User: The target is the response regulator receiver domain-containing protein from Maritalea mobilis.

Target sequence: MCMTNFISNSVLIVEDDPFVLMDACDAVASLGVECLVASDCESADSILQSRPCSCALLDFDLKQENSVPIAQQLATQGTPFCFVSGRSKQEILAATGFEAPVFTKPVNYAEIAETLLSST

Starting binder sequence: MSMQLMNIQKDLPKRLKGAKTKEEVIQIVKDAMNDVRALLIAQGEPEKDLIAESFETMAKLFQDYIIEQIEEAANN

Computed backbone of the complex, before any changes:
């Protein structure tokens, strides 16, 4: 099997609620995987410029924006991701024209991260 | 994430609940961020900046939340 360069497994979580973010990071840490955190698109972009992530969990609704720009970037890079949202997949598609996997809140962050990591 | 880092992260909301002023909240967060960076340096963590920045993001979200609560209480 051709191996890529050594890269630590990491999960990017984009979320602006500190309590949700703590729960998500605890869940990801329970899998033995590094958790990288951003609360807006600018911060998420900065992290992605520093290193690739193994997958990402994106809250769709952020304080003053949605996370579609980061989702588009991840899709272009071939990085697995999903939206985690109170909105359905159909609502997000209707509002933005962007089709992506969506898990409707409430969610089990460990199960989602595990699913995304195993699809790679 | 080391157990020591997880403990700092889990203790932060508890420390912030005791704060009564914006200045106290800012100082608690600043101290926690300094503690995390010192820990990562002592552990020889090769990705210390990325890990610290993730903690700082979470810490600042808690900071904003608590300051909001303090300001709301002052208006009552």
């Amino acid at each position: 099997m051709c191996m890529t360069n050594f890269i630590s497994n990491s999960v990017l979580i984009v979320e602006d609620d500190p309590f949700v973010l703590m729960d998500a990071c605890d869940a990801v840490a329970s899998l033995g995987v590094e958790c990288l955190v951003a609360s807006d698109c600018e911060s998420a972009d900065s992290i992605l410029q520093s290193r690739p992530c193994s997958c990402a969990l994106l809250d769709f609704d952020l304080k003053q924006e949605n996370s579609v720009p980061i989702a588009q970037q991840l899709a272009t890079q071939g990085t697995p991701f999903c939206f985690v949202s109170g909105r359905s997949k159909q609502e997000i598609l209707a509002a933005t024209g962007f089709e992506a996997p969506v898990f409707t809140k409430p969610v089990n962050y460990a199960e989602i991260a595990e699913t995304l990591l195993s699809s790679t | 994430m080391s157990m020591q880092l997880m403990n700092i992260q889990k203790d932060l909301p508890k420390r912030l609940k005791g704060a009564k002023t914006k200045e106290e909240v800012i100082q608690i967060v600043k101290d926690a961020m300094n503690d995390v960076r010192a820990l990562l340096i002592a552990q020889g963590e090769p990705e210390k900046d990325l890990i610290a920045e993730s903690f700082e993001t979470m810490a600042k979200l808690f900071q904003d939340y608590i300051i909001e609560q303090i300001e709301e209480a002052a208006n009552n």

Expert: Every structure and binding effect discussed here is computed, with nothing measured.

User: The first mutant combines P13→S and M58→F. Binder P13, in helix 1, rests on target M22, while M58, in helix 3, meets target L21, M22 and C25. Is the pair harmful or helpful?

Expert: Harmful, the predictions suggest. S13 only grazes M22, and F58 keeps L21 and M22 but loses C25. Binder M6 gains target D26, while binder E45 comes near the like-charged target E34. Poorer packing may be responsible, but neither substitution can be singled out here.

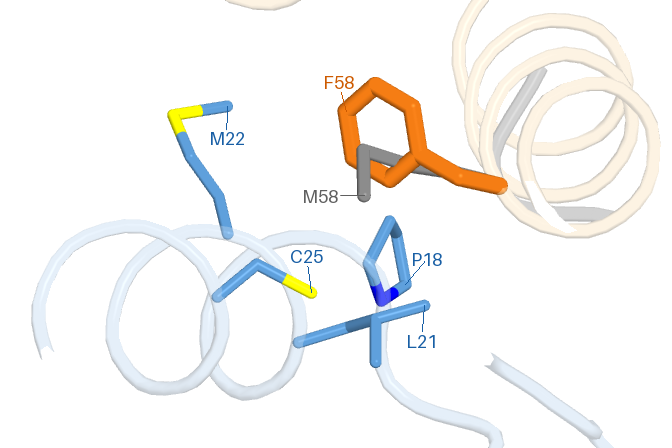
M58→F beside target P18, L21, M22 and C25, with the old side chain gray, the new one orange and target residues blue. These views use one predicted model apiece and draw its polar contacts as dashes; the discussion ignores those that don't recur across predictions.

User: Next are K10→R and F62→D. K10, in helix 1, just brushes target M22 and D26; F62, in helix 3, covers target P18, F19 and M22. True or false: the pair would favor binding over the starting design.

Expert: False; it is predicted to disfavor binding strongly, and no reliable complex emerges. Putting a carboxylate against a hydrophobic patch is a plausible cause, though K10→R may contribute.

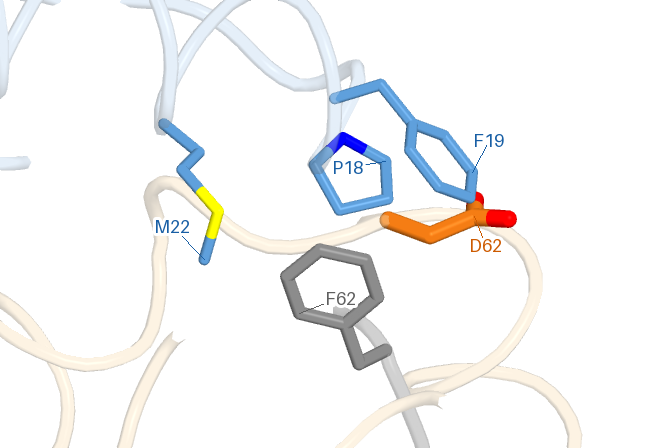
F62→D, overlaid on the earlier pose, with target P18, F19 and M22.

User: D31, in helix 2, has no stable target contact, and M58 lies against target L21, M22 and C25. What is the expected binding outcome of D31→E with M58→L?

Expert: Probably improved binding, so this mutant becomes the current lead. E31 also has no lasting contact, while L58 touches target P18, L21 and M22, trading C25 for P18. Compact leucine may fit this nonpolar patch well, and glutamate generally favors helices more than aspartate does. Their contributions can't be separated.

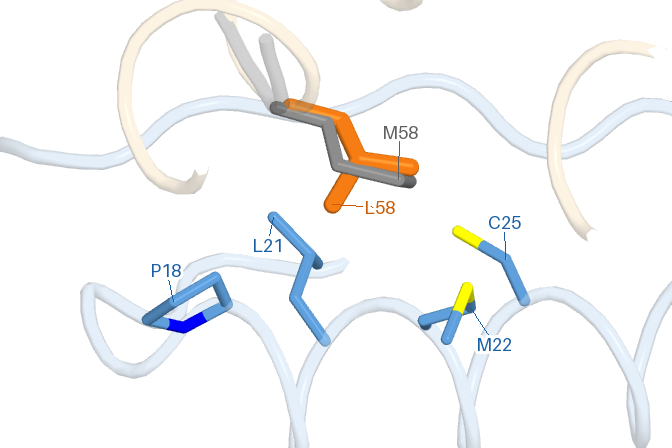
M58→L with target P18, L21, M22 and C25.

User: Binder L50, in helix 3, nestles against target L36, I47 and R51. What's the verdict on L50→K?

Expert: Unfavorable, with much weaker predicted binding. K50 loses that packing and brings its positive charge close to R51. Binder S54 also loses its hydrogen bond and packing with target V37. The site seems to need a sizeable hydrophobic side chain.

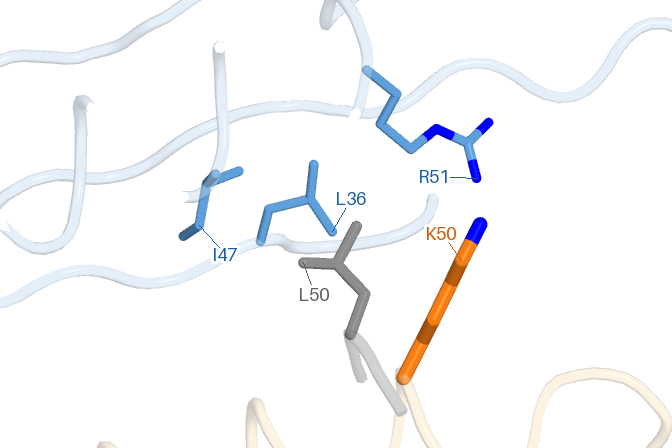
L50→K with target L36, I47 and R51.

User: S54, in helix 3, touches target L36 and V37 and hydrogen-bonds to the V37 backbone. Is S54→F harmful or helpful?

Expert: Very harmful, apparently: the prediction finds no dependable binding arrangement. Phenylalanine cannot make serine's side-chain hydrogen bond, and it is probably too large where the helix runs close to the target's strand.

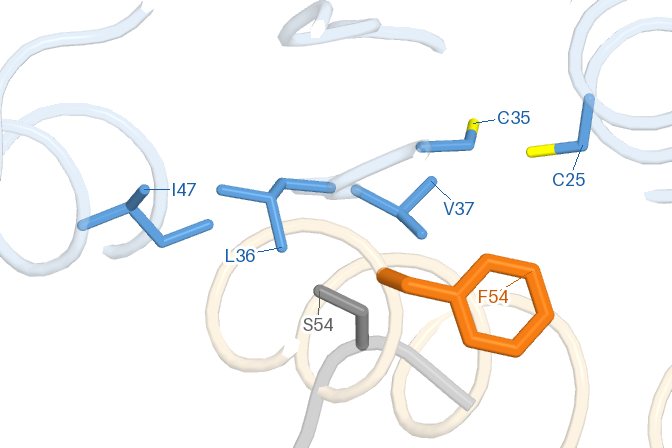
S54→F, overlaid on the earlier pose, with target C25, C35, L36, V37 and I47.

User: Binder F62 sits on target P18, F19 and M22. True or false: relative to the current lead, F62→Y would favor binding.

Expert: False; it is expected to disfavor binding. Y62 touches the same residues, but neighboring binder L61 loses target S39. The added hydroxyl may be awkward on this nonpolar surface, or may nudge the helix.

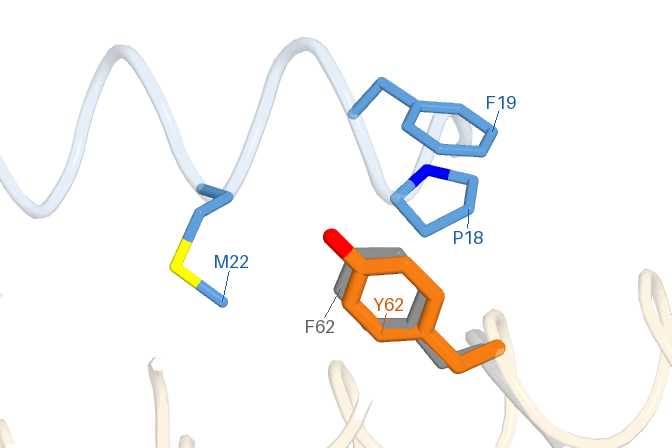
F62→Y with target P18, F19 and M22.

User: A32, in helix 2, makes no persistent contact with the target. What is the expected binding outcome of A32→V?

Expert: Probably improved binding, and V32 joins E31 and L58 in the current lead. Valine makes no persistent target contact either, so the interface doesn't explain the gain. It might improve packing within the binder.

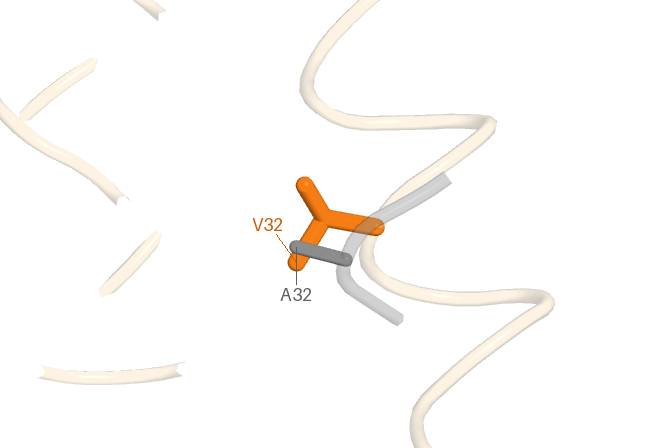
A32→V, with no target residue near enough to draw.

User: In the current lead's model, binder L58 rests on target L21. What's the verdict on L58→F?

Expert: Unfavorable, with weaker computed binding. F58 touches target M22 instead of L21, and binder S54 loses its packing on target V37. Phenylalanine has now fared poorly here both alone and in a pair, suggesting that the rigid ring fits less well than an aliphatic chain.

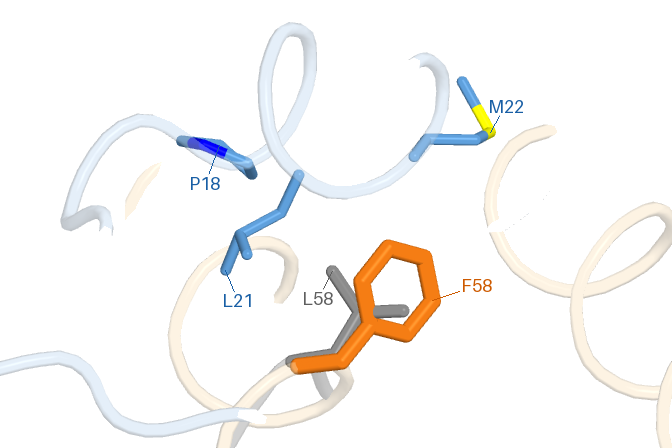
L58→F with target P18, L21 and M22.

User: Binder I51, in helix 3, leans on target E34. Is I51→L harmful or helpful?

Expert: Very harmful, by prediction, with no trustworthy docked structure. The lone contact doesn't explain so large an effect. The two residues are isomers, so isoleucine's branching near the backbone may matter for local packing.

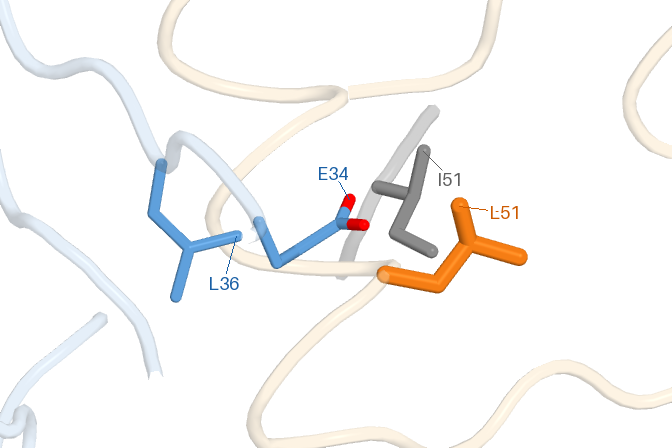
I51→L, overlaid on the earlier pose, with target E34 and L36.

User: L50→K comes up again, now with V32 present. L50 still meets target L36, I47 and R51. True or false: it would favor binding over the current lead.

Expert: False; it is again predicted to disfavor binding strongly. This time K50 hydrogen-bonds to target S50 and lies along R51, but it leaves L36 and I47. Binder E47, I51 and S54 lose packing on target R51, E34 and L36, respectively. A new hydrogen bond seems a poor exchange for that hydrophobic contact.

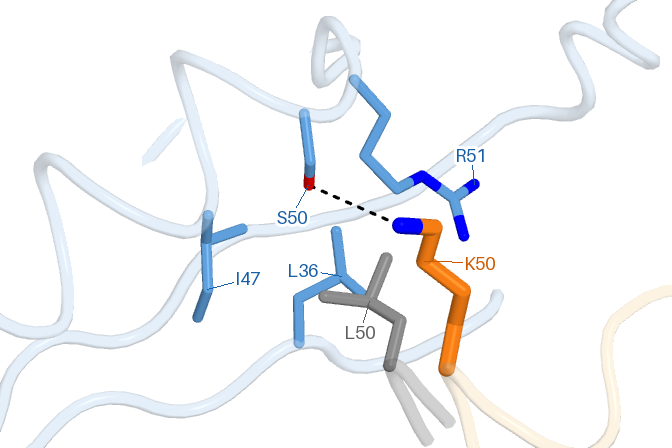
L50→K with target L36, I47, S50 and R51.

User: Binder E31 has no stable target contact, and L58 touches target L21. What is the expected binding outcome of E31→D with L58→K?

Expert: Probably greatly diminished binding, and the complex can't be modelled with confidence. Burying lysine's charge among nonpolar residues is the likelier problem, since the starting design docks with D31, but neither substitution is tested alone.

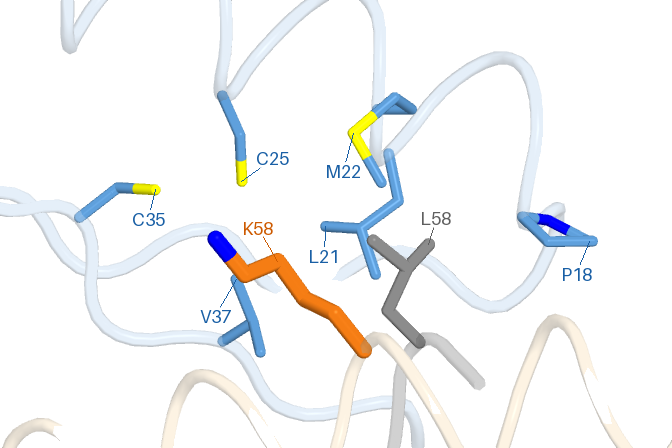
L58→K with target P18, L21, M22, C25, C35 and V37.

User: Back to binder I51, which lies against target E34. What's the verdict on I51→N?

Expert: Unfavorable, with far weaker modelled binding. N51 hydrogen-bonds to E34, but the binder shifts position. Its M1 and L5 reach target F19, and M1 makes a backbone hydrogen bond to target D23. Meanwhile, binder M6 loses target A29, Q9 its hydrogen bond to D26, and P13 its contact with M22. With leucine also faring badly, isoleucine's particular shape may help hold the binder in place.

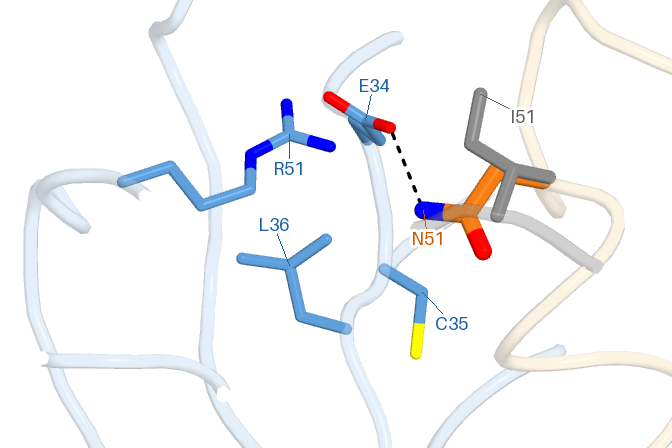
I51→N with target E34, C35, L36 and R51.

User: Is L50→T harmful or helpful, given leucine's contacts with target L36, I47 and R51?

Expert: Very harmful, apparently, as no convincing complex is predicted. Threonine is shorter and more polar, and probably cannot cover that patch. Together with the lysine mutants, this points to a need for both reach and hydrophobicity.

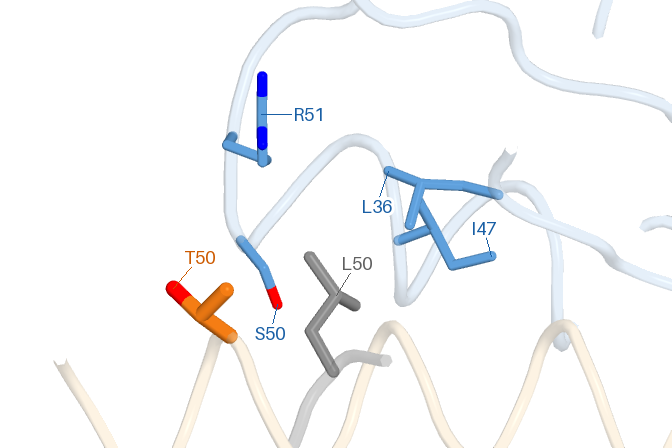
L50→T, overlaid on the earlier pose, with target L36, I47, S50 and R51.

User: F62→L replaces the binder ring that covers target P18, F19 and M22. True or false: it would favor binding over the current lead.

Expert: False; the expected loss is large, and the binder's placement becomes uncertain. Hydrophobicity alone seems insufficient. Tyrosine keeps the contacts at a smaller cost, suggesting that this patch prefers a broad aromatic face, ideally without a polar group.

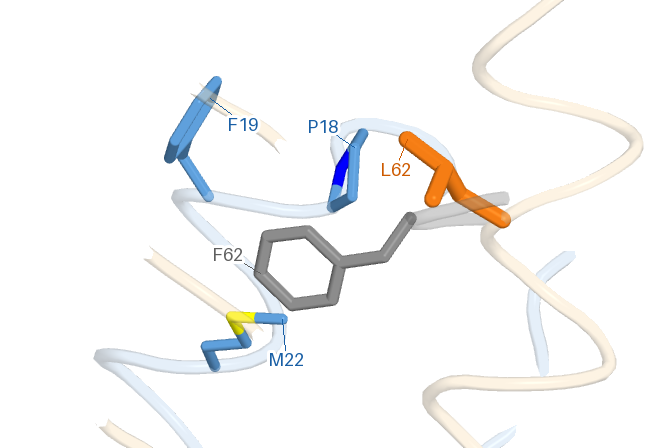
F62→L with target P18, F19 and M22.

User: Binder E47, in a loop, lies against target R51 and forms a salt bridge with it. S54 touches target L36 and V37 and hydrogen-bonds to the V37 backbone. What is the expected binding outcome of E47→I with S54→Y?

Expert: Probably much diminished binding, with no credible bound structure. Isoleucine cannot form the salt bridge, and tyrosine likely crowds the strand. Since S54→F alone is very damaging, the bulky ring could be enough, leaving the importance of E47 unresolved.

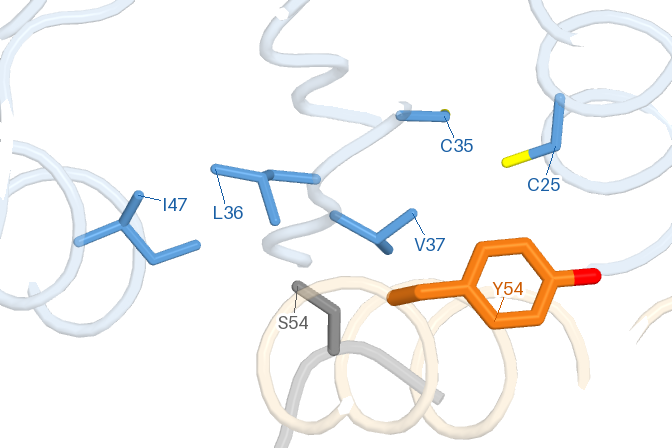
S54→Y, overlaid on the earlier pose, with target C25, C35, L36, V37 and I47.

User: Binder P13, in helix 1, touches target M22. What's the verdict on P13→Y?

Expert: Favorable: predicted binding improves greatly, and this becomes the current lead. Y13 lies against target F19. Binder M1 now touches target C35 and V37 and forms a backbone-to-backbone hydrogen bond with C35, although binder M6 loses target A29 and Q9 loses its hydrogen bond to D26. Aromatic packing probably helps, and removing proline may let helix 1 settle differently. The earlier serine also removes proline, but offers little packing surface and comes paired with another substitution.

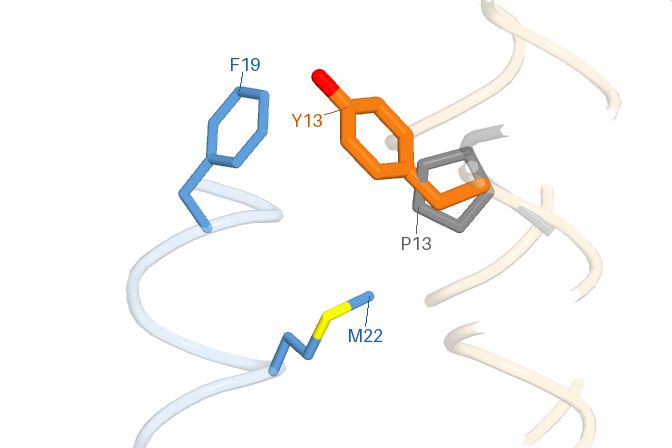
P13→Y with target F19 and M22.

User: Binder M1, at the N-terminus, touches target C35 and V37 and makes backbone hydrogen bonds with E34 and C35. T57, in helix 3, rests on target V37. Is M1→Y with T57→N harmful or helpful?

Expert: Harmful, according to the predictions, so the current lead stands. Y1 touches target C25, A29 and C35 and keeps the E34 bond, but loses V37 and the C35 bond. N57 hydrogen-bonds to the V37 backbone and touches target A38. Binder E53, Y65 and E68 gain contacts with target S46, P18 and K63, respectively, while binder M3 loses target A29 and S30, and M6 loses M22. Disturbed packing near the N-terminus may outweigh the gains, though either substitution could be responsible.

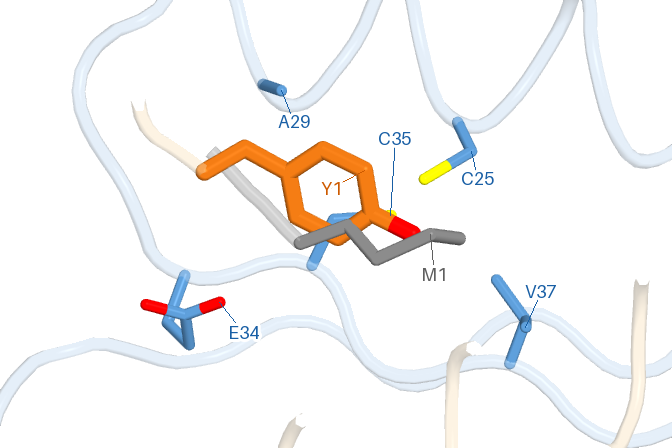
M1→Y with target C25, A29, E34, C35 and V37.

User: Which design is best overall?

Expert: The one carrying P13→Y, D31→E, A32→V and M58→L. Its predicted binding is far better than that of the starting design, and its interface is modelled with confidence.

Final binder sequence: MSMQLMNIQKDLYKRLKGAKTKEEVIQIVKEVMNDVRALLIAQGEPEKDLIAESFETLAKLFQDYIIEQIEEAANN

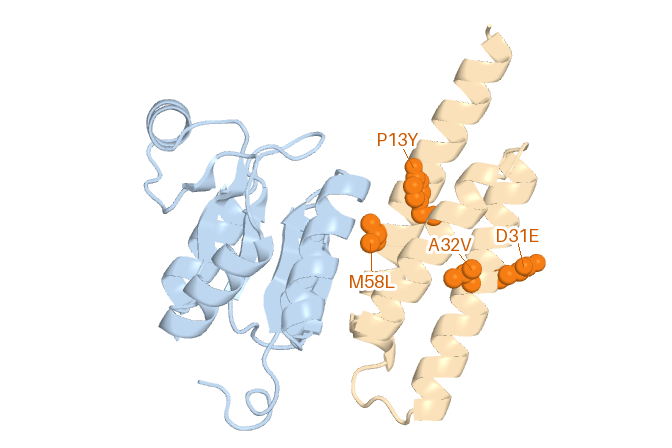
The final complex, with the target pale blue, the binder pale orange and side chains that differ from the start as orange spheres.

User: What does this target want from a binder?

Expert: The predictions favor nonpolar coverage of target P18, F19, L21 and M22, using aliphatic leucine at binder position 58, phenylalanine at 62 and tyrosine at 13. Binder L61 and Y65 extend that coverage, though neither is varied.

Around the target's strand from E34 to A38, they favor hydrophobic leucine at binder position 50, isoleucine at 51, and a small serine at 54 that hydrogen-bonds to the V37 backbone. Binder M1 also grips this strand, and binder E47 and K10 form salt bridges with target R51 and D26, but their individual value is untested. Away from the interface, valine is favored at binder position 32.

The predictions argue against bulky rings at binder positions 54 and 58, lysine or threonine at 50, and probably charges at 58 and 62. Even conservative swaps at 51 and 62 are disfavored, and an added hydrogen bond does not appear to make up for lost hydrophobic fit.